# Minibinder variants against an ArsR-type helix-turn-helix protein

The target was an HTH arsR-type domain-containing protein, and the sequence used may represent a single domain of it. The binding site was almost entirely helical, a largely hydrophobic surface bordered by charged side chains.

Target sequence: MTEADIFKALADPTRRKVFERLAGGSLNASALRDGLEISQPAMSQHLSVLRAAGLVREQRQGRFVNYEVDPDGIVAIGAWLARYRAYWPKRMEALADLLKDMDQ

The starting binder had 74 residues in three helices: SEEEWIEKFKRALRKAARKALEGVETEEELEMLGIYMYAVAAEAARGRSLRAQVRALVVAMDVYEELQELFERR

Backbone model:
């Protein structure tokens, strides 16, 4: 898994919604499709991309497969992004200043 | 509440990101801005629930898409 894979995995708005839904708890593919108006093959492909990027993992329970956010993926994203915190061009100062406001 | 926090974060990020976009001239610079936005999201959500951390990243990517649209119209 590379950094480019993570960003490609979340470039699709539908895939971001799937990922966000899983942050609320483990779900199977049918439950994830509820209200998204996508086919079962399309959902399967979205989950495959998220899993390959390390953002989602399968949780097997007998014959049933559920999906959940992979916390290791979130840790890896944070660690990877920390390299960019050491270097802030002046034109990015507004972004750095945002962190001061959110701590309050 | 977590919902109030994410809404505040989204508003603040959108404002800061649009200001940062003023200095972006190339697609490569736009991609770097996106990476910095993701880094800001990860840091802002550090120590919060897993759900908040995921949502902050999703917000940053949604806002980045807005920036891409704005960049294309220049």
């Amino acid at each position: 898994m590379t950094e480019a894979d993570i960003f490609k995995a979340l470039a699709d708005p539908t895939r971001r919604k799937v990922f966000e839904r899983l942050a609320g708890g483990s779900l199977n593919a049918s439950a994830l499709r509820d209200g998204l108006e996508i086919s079962q093959p399309a959902m399967s492909q979205h989950l495959s991309v998220l899993r390959a990027a390390g953002l989602v993992r399968e949780q097997r329970q007998g014959r049933f497969v559920n999906y959940e956010v992979d916390p290791d993926g979130i840790v890896a994203i944070g660690a990877w992004l920390a390299r960019y915190r050491a270097y802030w061009p002046k034109r990015m100062e507004a972004l750095a200043d945002l962190l001061k406001d959110m701590d309050q | 509440s977590e919902e109030e926090w994410i809404e505040k974060f989204k508003r603040a990020l959108r404002k800061a990101a649009r200001k940062a976009l003023e200095g972006v001239e190339t697609e490569e610079e736009l991609e770097m801005l996106g990476i910095y936005m993701y880094a800001v999201a990860a840091e802002a959500a550090r120590g919060r629930s897993l759900r908040a951390q995921v949502r902050a990243l999703v917000v940053a990517m949604d806002v980045y898409e807005e920036l891409q649209e704005l960049f294309e119209r220049r």

The site ran from the target's N-terminal region (including F7, R16 and E20) across I77, W80 and Y84 to its C-terminal stretch (M92, L95, L98 and M102). All structures here, and all gains, losses and neutral results, were computed rather than measured. Each step mutated the parent, meaning the best binder so far, and was compared with it.

## 1. R46V

Binder R46 lay in the loop between helices 2 and 3, near the likewise positive target R85. Changing it to valine was expected to make little difference. V46 had no lasting contact with the target, so the repulsion it removed had probably been minor. The starting design remained the parent.

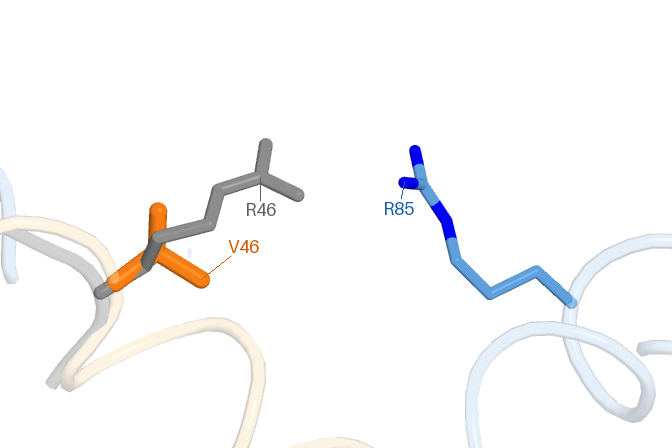
R46V beside target R85, with the old side chain in gray, the new one in orange and the target in blue. These views use one predicted model apiece and draw its polar contacts as dashes; the text counts only contacts that most of the models share.

## 2. V59R/M61L

Both mutations fell in binder helix 3, where V59 made no consistent target contact and M61 rested against target F7, L10 and R16. The pair was expected to help and became the parent.

R59 formed a salt bridge with target E20, while L61 kept the methionine's partners. Binder helix 2 also gained packing on target I77 and W80 and gave up some on L81, L95 and L98. The new charge pair was a plausible source of the gain, although neither mutation was made alone.

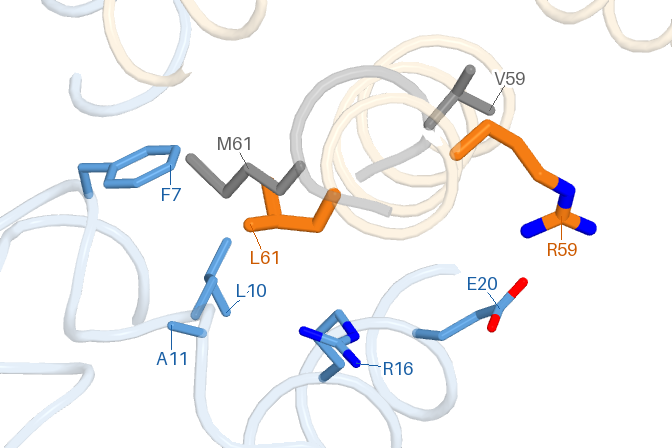
V59R/M61L with target F7, L10, R16 and E20.

## 3. A12K

A12, in binder helix 1, touched target L98. Lysine here was expected neither to help nor to hurt, and it was not kept. K12 still met L98, reached target M102 and paired with D101, but binder F9 and A16 lost touch with L98. The new salt bridge may simply have offset the lost packing.

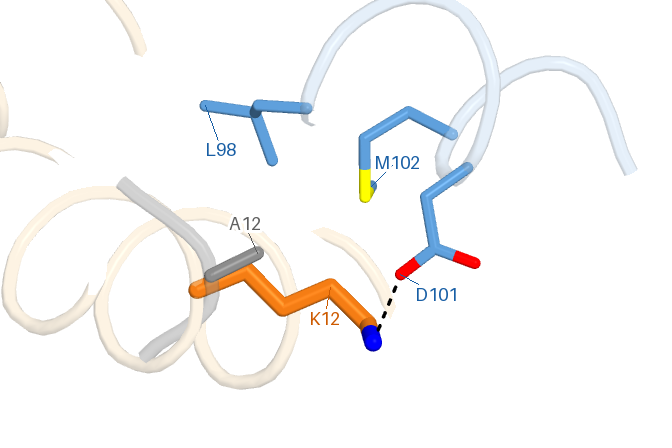
A12K with target L98, D101 and M102.

## 4. Y36K

In the parent, Y36 of binder helix 2 lay against target M92. The mutation to lysine was expected to hurt badly, so tyrosine stayed.

K36 contacted target W88, P89 and M92, while binder helix 1 lost contacts with target A94 and L98. A likely explanation was the cost of placing a charge among nonpolar side chains, where it would give up water without finding a partner.

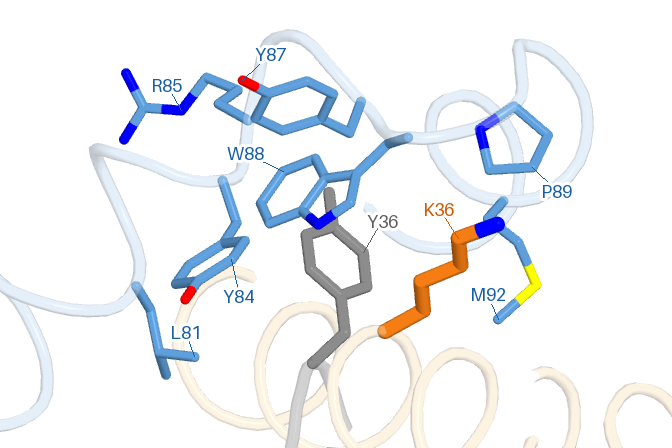
Y36K with target Y84, W88, P89 and M92.

## 5. A39F

The methyl group of A39, in binder helix 2, sat against target W80 and L81. Phenylalanine was expected to hurt a great deal and was dropped. F39 touched target L81 and R85 but no longer W80, and binder A16, Y38 and L57 lost packing too. The rigid ring was probably too bulky for this spot.

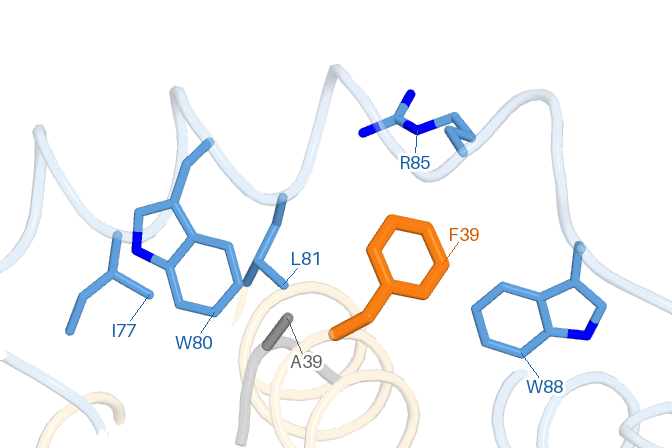
A39F with target W80, L81 and R85.

## 6. L13M

Binder L13 extended from helix 1 to target L98. Methionine in its place was expected to help, and it joined the parent. M13 held on to L98 and also reached target L95. Its longer, unbranched side chain probably fitted this leucine-rich face better while keeping the contact hydrophobic.

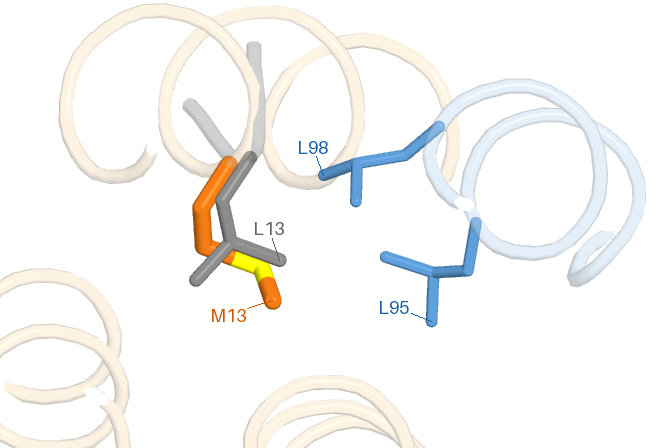
L13M with target L95 and L98.

## 7. Y38L

Y38, in binder helix 2, touched target E3, I6, F7 and I77 and made a hydrogen bond to the backbone of E3. The switch to leucine was expected to help greatly and was carried forward.

L38 settled against target F7 and W80, without the hydrogen bond. A compact aliphatic group may have fitted these aromatic rings better than the long, polar-tipped tyrosine did, though the contacts alone did not explain so large a gain.

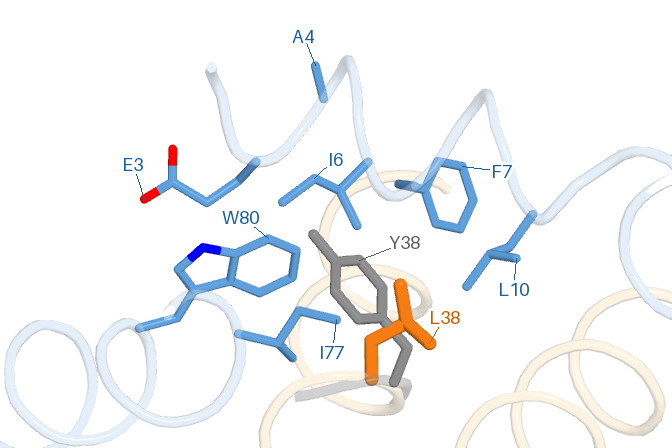
Y38L with target E3, I6, F7, I77 and W80.

## 8. L33R/L57F

Binder L33, in helix 2, leaned on target M92, and binder L57, in helix 3, on target F19 and I77. Together the mutations were expected to hurt severely, and both leucines were retained.

R33 ended up near the positive target R91, and F57 met target I6, L10 and I77. The binder shifted on the target, with helix 1 losing packing on target A94 and L98. Charge repulsion, the larger ring or both could have been responsible.

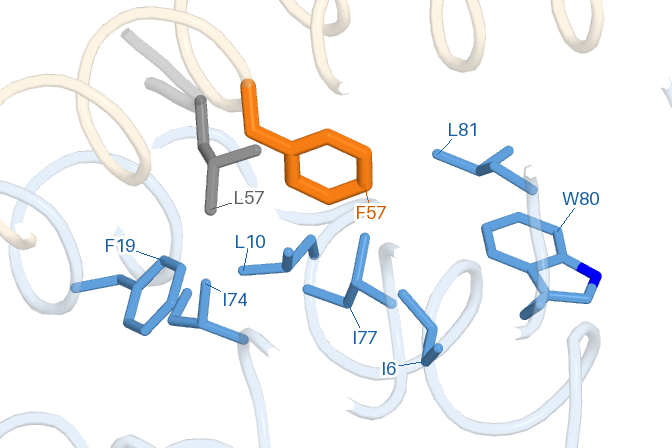
L57F with target I6, L10, F19 and I77.

## 9. R59H

R59, in binder helix 3, had been paired with target E20 since step 2. Histidine was expected to hurt, so the parent kept arginine. H59 made no stable target contact, probably because it was shorter and mostly uncharged. This supported a role for the salt bridge, without settling what M61L had contributed.

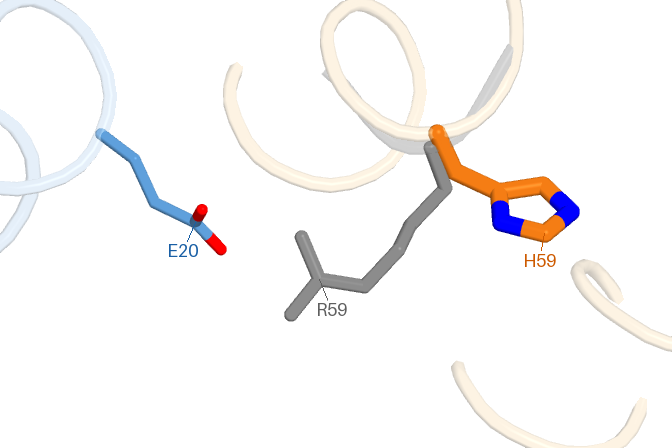
R59H with target E20.

## 10. A39Q/A44V

In binder helix 2, A39 contacted target W80 and L81, whereas A44 only grazed target L98 and L99. The expected effect of mutating both was roughly neutral, and the parent stood.

Q39 kept the alanine's partners and V44 reached target L99 and M102, but some packing on target W80 and L98 disappeared elsewhere. Flexible glutamine may have found room where phenylalanine could not, although a gain from V44 could have masked a cost.

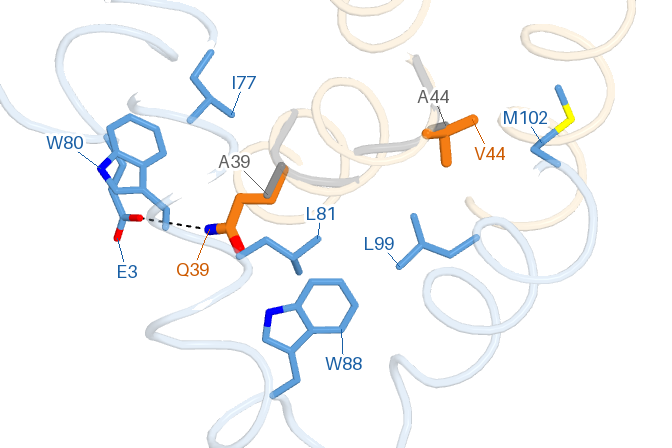
A39Q/A44V with target W80, L81, L99 and M102.

## 11. I35M

I35, in binder helix 2, nestled among target E3, F7, W80 and Y84. No real change was expected from methionine, which was not adopted. M35 lost Y84 but kept the rest, and binder E29 formed a salt bridge with target R91. A hydrophobic side chain of similar volume apparently served about as well.

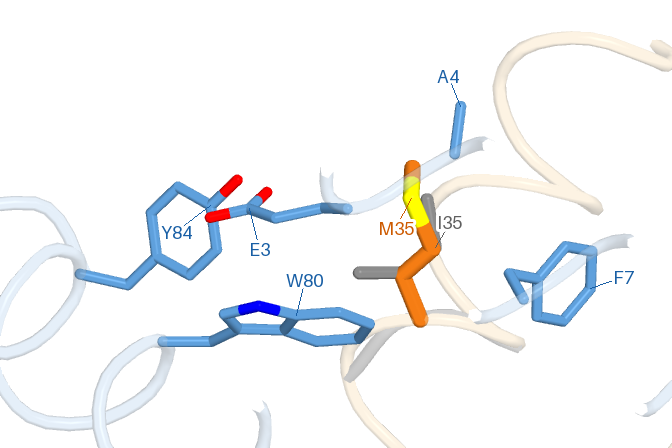
I35M with target E3, F7, W80 and Y84.

## 12. I35V

The same binder isoleucine, touching target E3, F7, W80 and Y84, was next shortened to valine. This was expected to hurt, and I35 remained. V35 had the same partners as M35, so losing Y84 could not by itself account for the result. Valine probably filled the space less completely, and binder E31 also lost its contact with target F7.

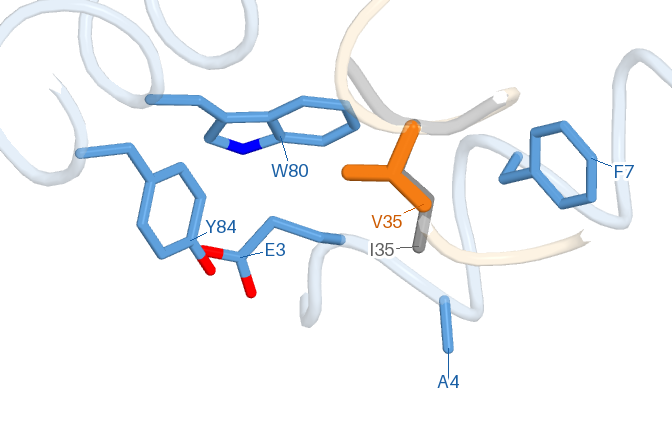
I35V with target E3, F7, W80 and Y84.

## 13. R55I

Binder R55, in helix 3, lay along target E20 and formed a salt bridge with it. Isoleucine was expected to leave binding much as it was, and the parent did not change. I55 only brushed E20. Binder R59 may have been enough to satisfy that charge, or a new bridge from binder E29 to target R91 may have compensated.

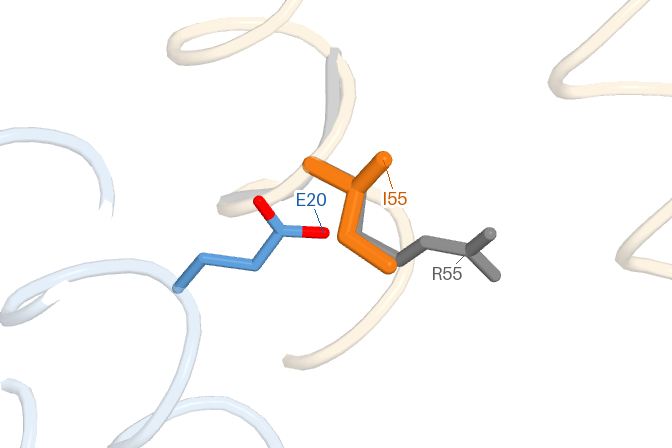
R55I with target E20.

## 14. L38I/A42Q

On binder helix 2, L38 met target F7 and W80, and A42, a turn further on, met target I77. The combination was expected to hurt and was set aside.

I38 kept the leucine's partners, Q42 touched target I77 and G78, and binder L57 came away from target F19. Branching closer to the backbone at 38 or a larger polar group at 42 might have disturbed the fit, but the two effects could not be separated.

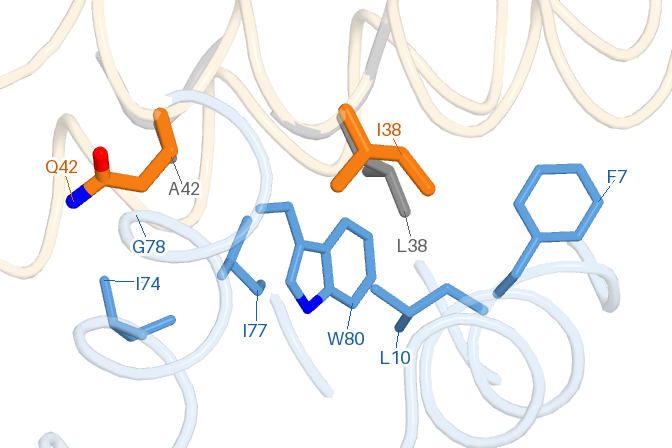
L38I/A42Q with target F7, I77, G78 and W80.

## 15. Y64N

Y64, in binder helix 3, rested on target F7. Asparagine was expected to have little effect and was not taken forward. N64 still touched F7, which suggested that this contact did not depend on an aromatic ring from the binder.

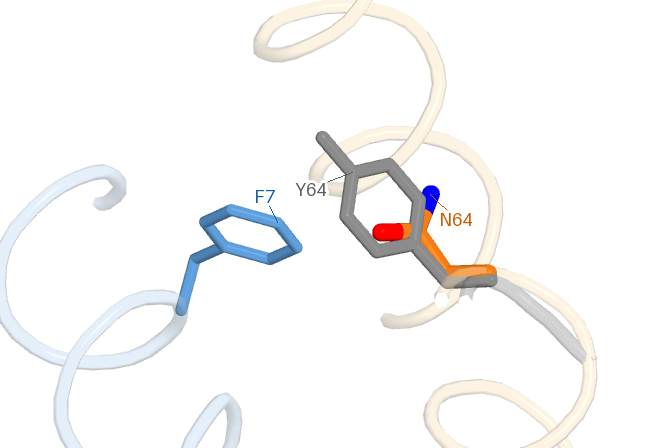
Y64N with target F7.

## 16. I35K/Y36M

Of these neighbors in binder helix 2, I35 contacted target E3, F7, W80 and Y84, and Y36 contacted target Y84, W88, P89 and M92. On balance the pair was expected neither to help nor to hurt, leaving the parent in place.

K35 lay against target F7, W80 and Y84, presumably through its hydrocarbon stem, and M36 against target Y84, M92 and L95. Target R91 gained a salt bridge with binder E29 and a backbone hydrogen bond with binder G23. Read alongside step 4, this suggested that nonpolar character mattered more at 36 than the ring did, though the two mutations may have offset each other.

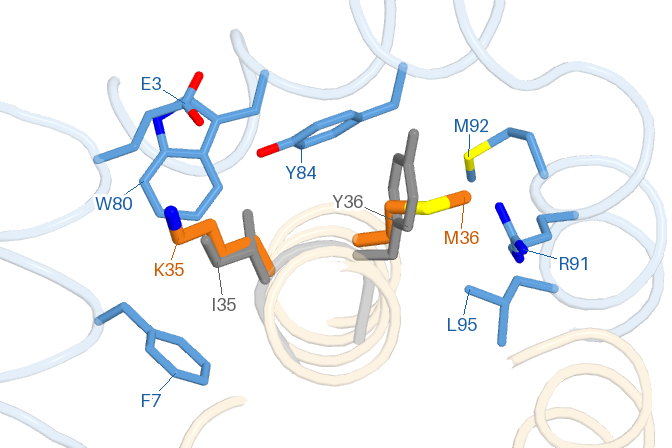
I35K/Y36M with target F7, W80, Y84, M92 and L95.

## The best design and what the target favored

The top-ranked design carried L13M/Y38L/V59R/M61L, which together were expected to help greatly relative to the start. Its interface was predicted with confidence.

Final sequence: SEEEWIEKFKRAMRKAARKALEGVETEEELEMLGIYMLAVAAEAARGRSLRAQVRALVRALDVYEELQELFERR

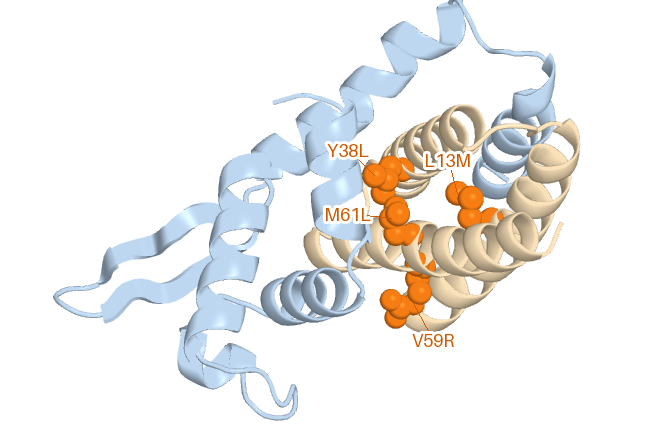
The whole final complex, with the target in pale blue, the binder in pale orange and the side chains that differ from the start as orange spheres.

The predictions favored a closely fitted hydrophobic center on binder helix 2, facing target F7, W80, L81, Y84 and M92. That meant leucine rather than tyrosine at 38, isoleucine or methionine at 35, a large uncharged residue at 36, and a small or possibly flexible one at 39. On binder helix 1, they preferred methionine at 13, spanning target L95 and L98. On helix 3, they favored arginine at 59 opposite target E20, in a design where L61 rested on target F7 and L10 and binder D62 and E65 paired with target R16.

Binder positions 12, 46, 55 and 64 tolerated the mutations tried, so adding or removing a salt bridge did not always change predicted binding. The predictions argued against lysine at 36, phenylalanine at 39, valine at 35 and histidine at 59, and against the combinations L33R/L57F and L38I/A42Q.